Biochemist: The target is a bacterial dienelactone hydrolase domain-containing protein, with the sequence MVLGALDPVSRSSLCTRFQTQMLAQTRPGAKGALLFHAAFPTSDFGGPWPQAVPLQIHMMEADEWVQEGDLDAARELNRTIDGAELFLYPGDRHLFADNSLPDYDERAAALLMQRVRAFLKDVG

The starting minibinder is MKFFLIQFNDGGEILSVIAFDEDDLKALPLDDDNNTVEVIESTDDYTAYVIRDPDGDSIVLVEFKD

Folding the sequences together gives this model.
């Protein structure tokens, strides 16, 4: 099980088959995308990000899991995609939005959910 | 009607959500007979399903009712 800690593909076959960035870049008709706690360069999935697909990314700036590449990818997505938003939260927790987990940060999670609901209303 | 895909892994992590036209989104996780589908929440506004593969990995699909 340790082998999957640094390789998201080996951790879940369903998550690999229905990975949001892959779906947005390889299928027509995506209305929008939300990424939590992780991000990858567009080059991982071929082609550019589709022009009309809004994107919202949420992560804690000091989260150790995002410091080795995901934050850099998130910042590049935000810089290169006109409809992208990157929200960085103060803190070092990874899974801060799940109230069943020890990393839960009630205040950050509430703000994240407010932004997510607004995003879903706009794309709806 | 809109659908959103929310990914979980072991430990309840939400990795991503995407919205497609309803037909495309429904077809992606539901075409595999080996997956199980369970309603985890239903409100006046939406129904949320967890789709689980045989390995125990899961994603969440959100179907809006309007």
């Amino acid at each position: 099980m340790v082998l999957g800690a640094l390789d998201p593909v080996s951790r879940s076959s369903l998550c690999t088959r229905f990975q949001t960035q892959m779906l947005a870049q390889t299928r027509p008709g995506a209305k929008g995308a939300l990424l939590f706690h992780a991000a990858f360069p567009t080059s991982d999935f071929g082609g550019p990000w589709p022009q009309a697909v809004p994107l919202q990314i949420h992560m804690m700036e000091a989260d150790e899991w995002v410091q080795e590449g995901d934050l850099d990818a998130a910042r590049e997505l935000n810089r290169t995609i006109d409809g992208a938003e990157l929200f960085l939260y103060p803190g070092d927790r990874h899974l801060f939005a799940d109230n069943s987990l020890p990393d839960y940060d009630e205040r950050a999670a509430a703000l994240l959910m407010q932004r997510v609901r607004a995003f879903l209303k706009d794309v709806g | 009607m809109k659908f959103f895909l929310i990914q979980f892994n072991d430990g309840g992590e939400i990795l991503s959500v995407i919205a497609f036209d309803e037909d495309d989104l429904k077809a992606l996780p539901l075409d595999d007979d080996n997956n199980t589908v369970e309603v985890i929440e239903s409100t006046d506004d939406y129904t949320a399903y967890v789709i689980r593969d045989p390995d125990g990995d899961s994603i969440v699909l959100v179907e809006f009712k309007d």

Structural biologist: Every structure and outcome we discuss is computed, and none rests on a binding measurement.

Biochemist: The first round is L15D, in the binder's second strand. How does it compare with the starting design, our parent?

Structural biologist: It ranks lower. Neither design has a reliable placement on the target, so contacts cannot explain the difference. Leu15 stays.

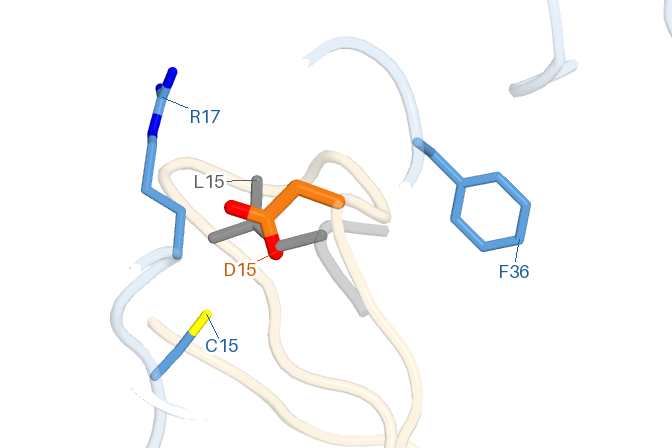
L15D near target Cys15, Arg17 and Phe36, with the old side chain gray, the new one orange and target residues blue. The close-ups each come from a single predicted structure, whose polar contacts are dashed; the text counts only contacts that most of the models share.

Biochemist: What about V17I, on the same strand?

Structural biologist: That is predicted to be beneficial, and it becomes the parent. A well-defined complex now appears, in which Ile17 hydrogen-bonds backbone to backbone with target Leu34 and rests against Leu34 and Phe36. Isoleucine keeps valine's strand-friendly branching, and its extra carbon probably fills this hydrophobic patch better.

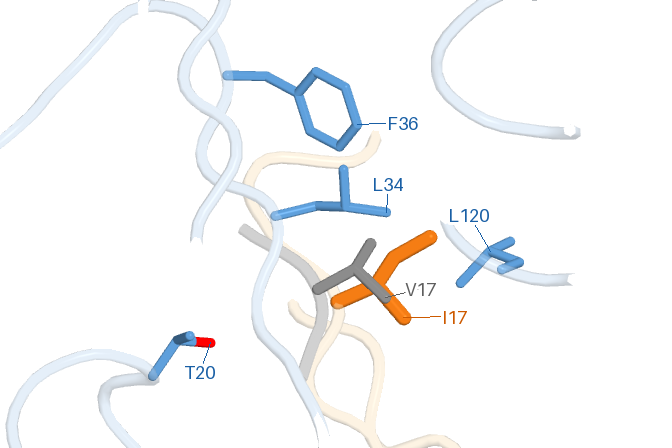
V17I with target Thr20, Leu34, Phe36 and Leu120.

Biochemist: Further along that strand, what does A19V do?

Structural biologist: It is predicted to be neutral. Like alanine, valine forms backbone hydrogen bonds with target Lys31 and Gly32. It also leans on Lys31, to no evident advantage, so Ala19 remains.

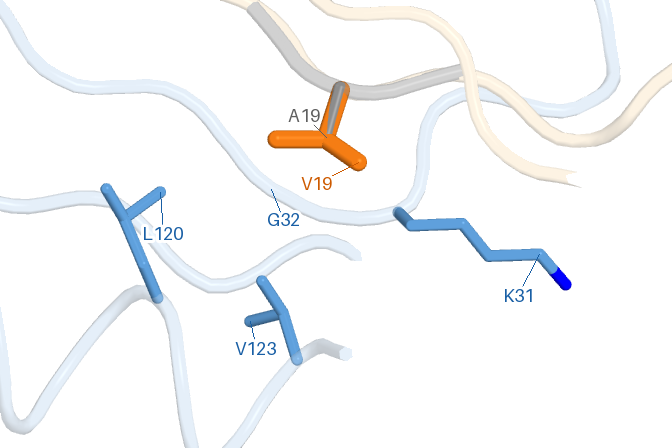
A19V with target Lys31, Gly32, Leu120 and Val123.

Biochemist: And the larger A19I?

Structural biologist: Again the rank hardly moves, and the parent stands. The backbone bonds persist, while isoleucine reaches target Lys31, Gly32, Leu120 and Val123. There is room for a larger nonpolar group, but the main chain seems to do the useful work.

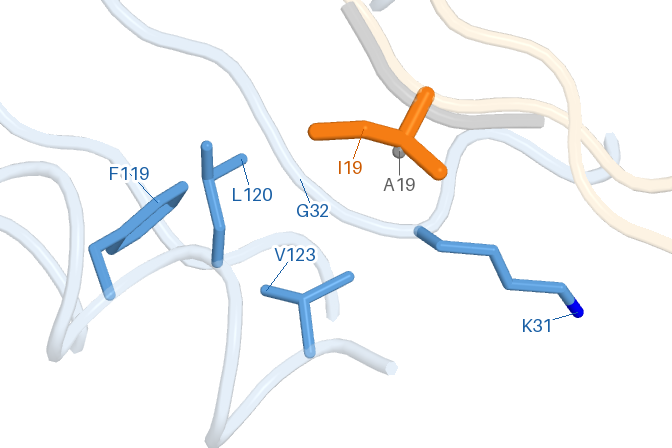
A19I with target Lys31, Gly32, Phe119, Leu120 and Val123.

Biochemist: How does M1L fare, at the binder's N-terminus?

Structural biologist: It is predicted to be neutral and is not adopted. Met1 lies against target Gly124, and leucine adds Lys31 and Val123. A chain end may be too mobile to profit from these extra contacts.

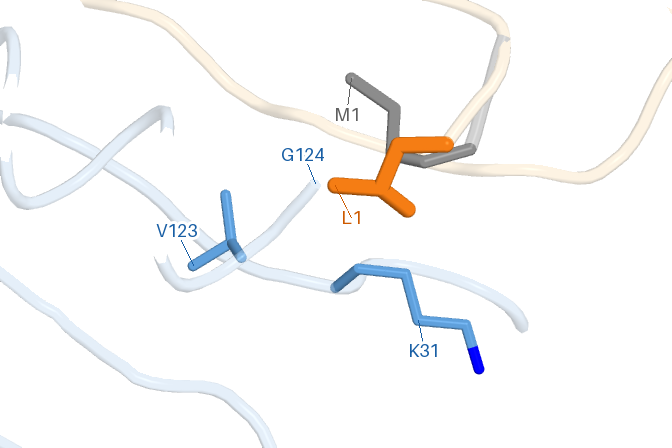
M1L with target Lys31, Val123 and Gly124.

Biochemist: What happens with L5Y, in the first strand?

Structural biologist: It is predicted to impair binding, so we keep Leu5. The leucine only grazes target Leu23, yet with tyrosine the placement becomes uncertain. That faint contact explains little; the bulky ring might fit poorly at the interface or within the binder itself.

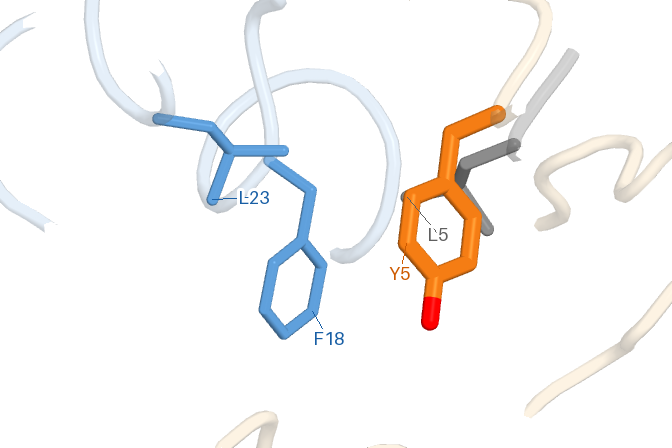
L5Y with target Phe18 and Leu23.

Biochemist: Suppose L15D is made on the present parent, with Ile17 in place?

Structural biologist: Here it is predicted to be neutral, and Leu15 is retained. Leucine and aspartate both hydrogen-bond to target Phe36 backbone to backbone, which needs no particular side chain. Since the same change ranks lower in the starting design, this tolerance appears to depend on context.

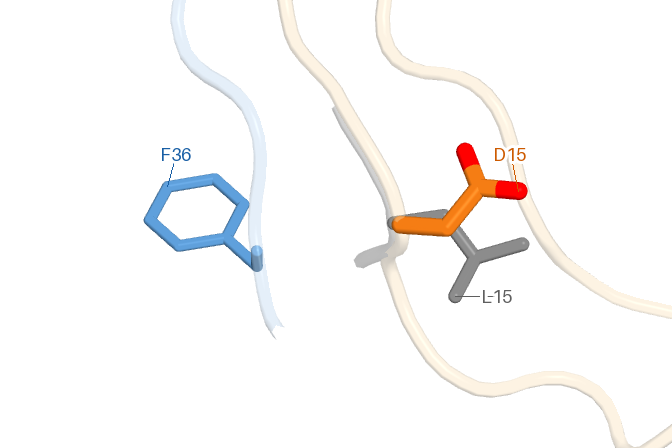
L15D with target Phe36.

Biochemist: Back at binder position 19, what about A19N?

Structural biologist: That ranks lower and is dropped. The complex is no longer well defined, so alanine's backbone bonds to target Lys31 and Gly32 cannot be counted on. Valine and isoleucine are tolerated, which suggests that the trouble is asparagine's polarity or weak strand preference, more than its size.

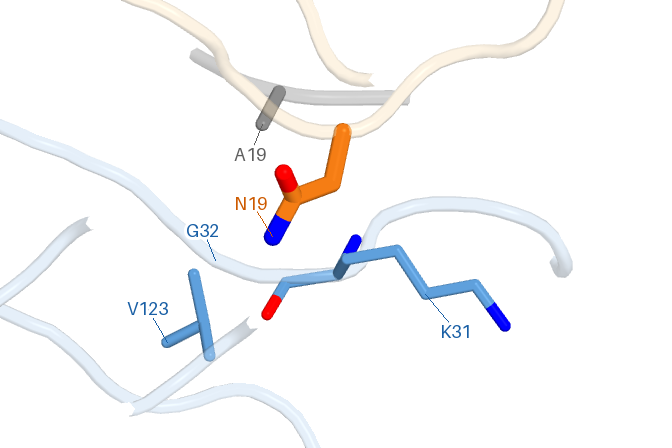
A19N with target Lys31, Gly32 and Val123.

Biochemist: What does Q7E do in the first strand?

Structural biologist: It ranks level with the parent, which stays. Gln7 hydrogen-bonds to the backbone of target Phe18 and Thr20 and touches Gln19. Glutamate lacks the amide donor and merely brushes Gln19 and Thr20, so those bonds look dispensable.

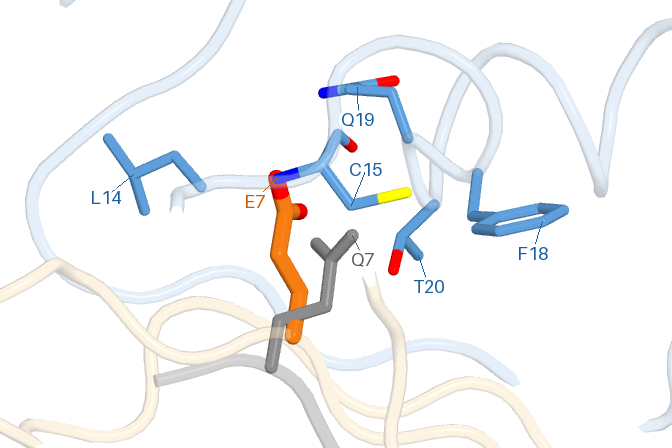
Q7E with target Leu14, Cys15, Phe18, Gln19 and Thr20.

Biochemist: And D32Q, in a binder loop?

Structural biologist: The change is predicted to be neutral and is left out. Asp32 forms a salt bridge with target Arg17, whereas glutamine finds no lasting partner. Binder Asp33 takes over the bridge, which may cover the loss.

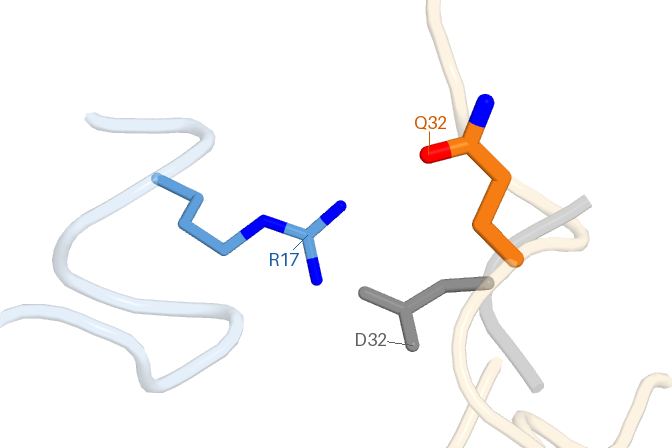
D32Q with target Arg17.

Biochemist: How about I18K, in the second strand?

Structural biologist: It is predicted to be strongly deleterious, so Ile18 stays. The isoleucine nestles against target Thr20, Leu23 and Ala24, and the lysine variant has no dependable placement. Burying a charge against this largely nonpolar surface would probably be costly.

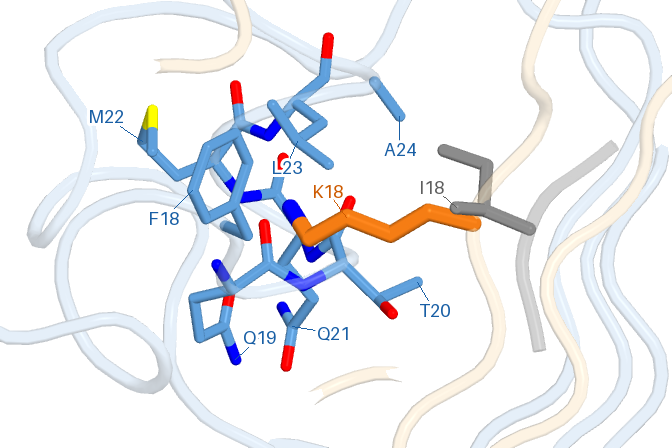
I18K, with the variant laid onto the parent's pose, near target Phe18, Gln19, Thr20, Leu23 and Ala24.

Biochemist: In the fourth strand, what comes of D53S?

Structural biologist: It ranks about the same, and we keep Asp53. Aspartate touches target Leu14 and hydrogen-bonds to its backbone, while serine retains only the touch. That bond apparently adds little, perhaps because water can replace it.

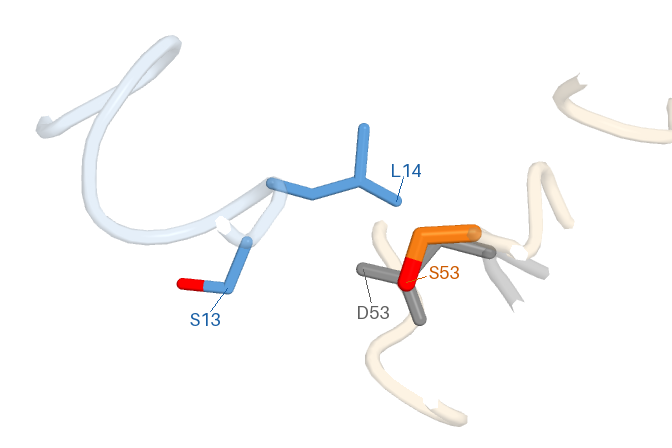
D53S with target Ser13 and Leu14.

Biochemist: And D57E, in the fifth strand?

Structural biologist: That is predicted to be neutral too, leaving the parent as it is. Asp57 hydrogen-bonds to target Ser13. The longer glutamate gives this up and only skims Leu14 and Cys15, so exact polar geometry seems unimportant here.

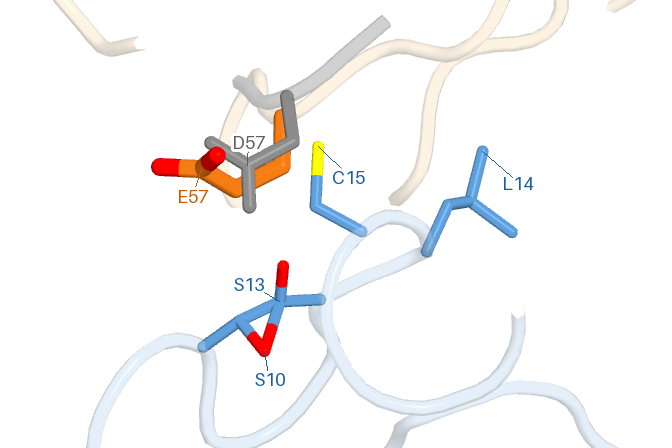
D57E with target Ser10, Ser13, Leu14 and Cys15.

Biochemist: What about D24E, in the binder's first helix?

Structural biologist: The rank is essentially unchanged, and Asp24 remains. Aspartate sits just within reach of target Pro28 and Gly29, and glutamate's extra methylene makes fuller contact. Neither partner offers a complementary charge, which may be why the reach brings no gain.

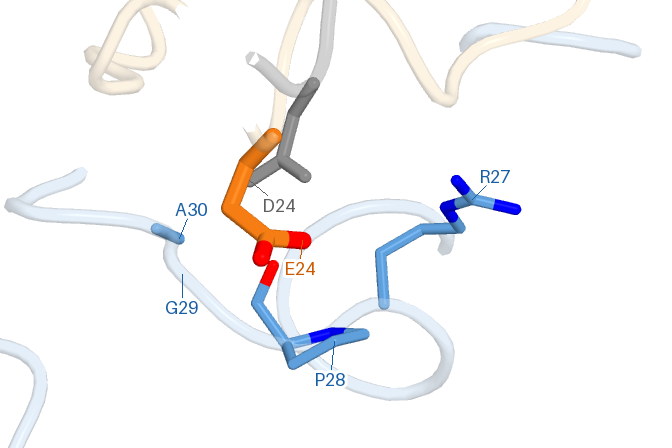
D24E with target Arg27, Pro28, Gly29 and Ala30.

Biochemist: Returning to the second strand, how does S16K do?

Structural biologist: It ranks far lower and is discarded. Ser16 hydrogen-bonds to target Thr20 and fits against Thr20 and Leu35; with lysine, the binder's position is unresolved. I infer a tight site that suits a small hydroxyl and cannot house a long, charged chain.

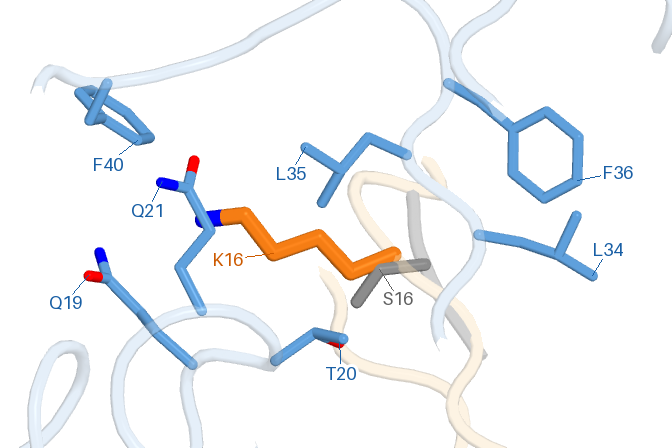
S16K with target Gln19, Thr20, Gln21, Leu34, Leu35, Phe36 and Phe40.

Biochemist: And I18V?

Structural biologist: It is predicted to impair binding, though less severely than lysine, and Ile18 is kept. Again no reliable complex emerges. Valine is a carbon short and probably cannot cover target Thr20, Leu23 and Ala24 as isoleucine does. Together, the variants suggest that the site needs both nonpolar character and enough bulk.

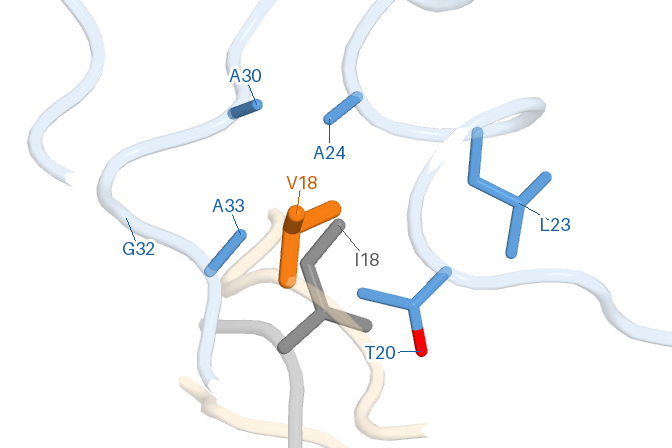
I18V with target Thr20, Leu23, Ala24, Ala30, Gly32 and Ala33.

Biochemist: What is the effect of E13T, earlier in that strand?

Structural biologist: It is predicted to improve binding and joins Ile17 in the new parent. Glu13 touches target Leu95 and Leu101, but brings its negative charge close to Asp98. Threonine keeps the Leu95 contact and both touches and hydrogen-bonds to Asp98. Trading repulsion for a hydrogen bond is the likely benefit, although this change cannot separate the two effects.

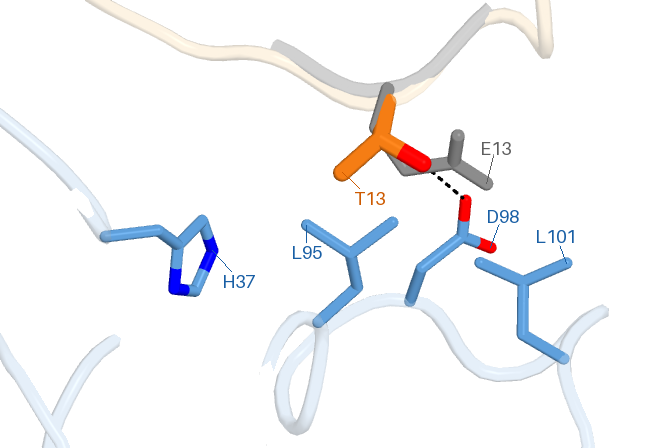
E13T with target His37, Leu95, Asp98 and Leu101.

Biochemist: How does L28D fare, in a binder loop?

Structural biologist: It is predicted to impair binding severely, so Leu28 stays. Leucine lies against target Arg27, and although aspartate could in principle pair with arginine, the variant finds no settled position. Leucine may be needed for nonpolar contact with the arginine's stalk, or to hold the binder's loop in shape.

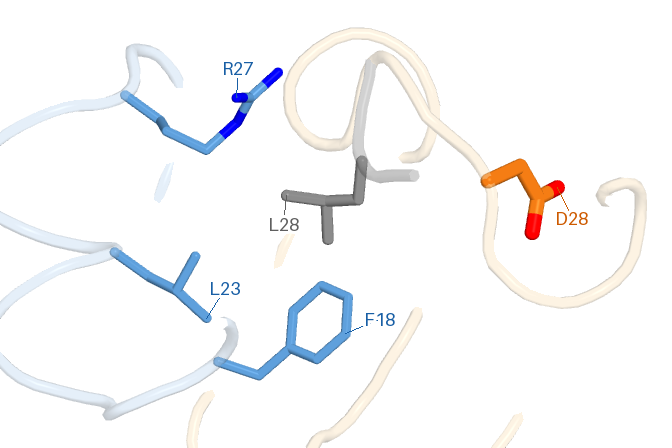
L28D, with the variant laid onto the parent's pose, near target Phe18, Leu23 and Arg27.

Biochemist: What about F4P, in the loop before the first strand?

Structural biologist: It ranks far higher and becomes the parent. Phe4 rests on target Leu120, whereas proline has no persistent target contact, and the binder shifts its pose. Binder Met1 now meets target Leu120 and Val123, and binder Phe3 meets Lys31. Meanwhile, binder Lys2 leaves target Gly124, Asp21 leaves target Lys31, and Gln7 loses a hydrogen bond to the backbone of target Cys15. The gain looks indirect: proline restricts the backbone and may steer the N-terminal segment into a better fit.

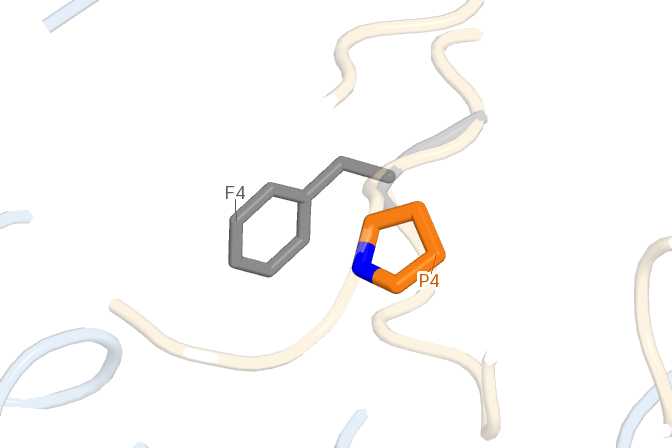
F4P, with the old binder laid onto the new pose and no target residue close enough to be drawn.

Biochemist: Which design is the best overall?

Structural biologist: The one carrying F4P/E13T/V17I, which ranks far above the start and has a confidently predicted interface. Its sequence is MKFPLIQFNDGGTILSIIAFDEDDLKALPLDDDNNTVEVIESTDDYTAYVIRDPDGDSIVLVEFKD

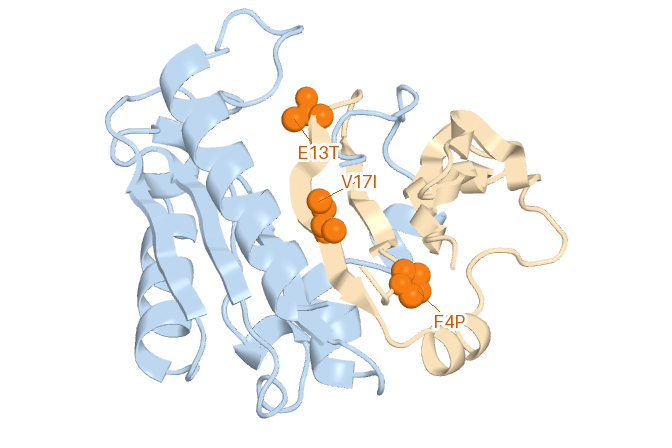
The whole final complex, with the target pale blue, the binder pale orange and the side chains that differ from the start as orange spheres.

Biochemist: So what does this target want from a binder?

Structural biologist: The predictions favor a strand that pairs with the target's own, using the backbone of binder Leu15, Ile17, Ala19 and Asp21 to bond with target Phe36, Leu34, Gly32, Lys31 and Gly29. Along it, they favor isoleucine at 17 against target Leu34 and Phe36, and isoleucine at 18 against Thr20, Leu23 and Ala24. Position 16 suits a small serine that bonds to target Thr20, position 19 a nonpolar residue, and position 13 an uncharged hydrogen-bond donor facing target Asp98.

Around that strand, they favor leucine at binder positions 5 and 28 and proline at 4, with Met1, Phe3 and Leu5 together covering target Leu120, Val123 and Gly124. Binder Phe8 and Phe20 add nonpolar contact in the model, though neither is varied. The polar contacts at binder positions 7, 32, 53 and 57 each appear replaceable.

The predictions argue against lysine at 16 or 18, valine at 18, asparagine at 19, tyrosine at 5, aspartate at 28, and a negative charge beside target Asp98.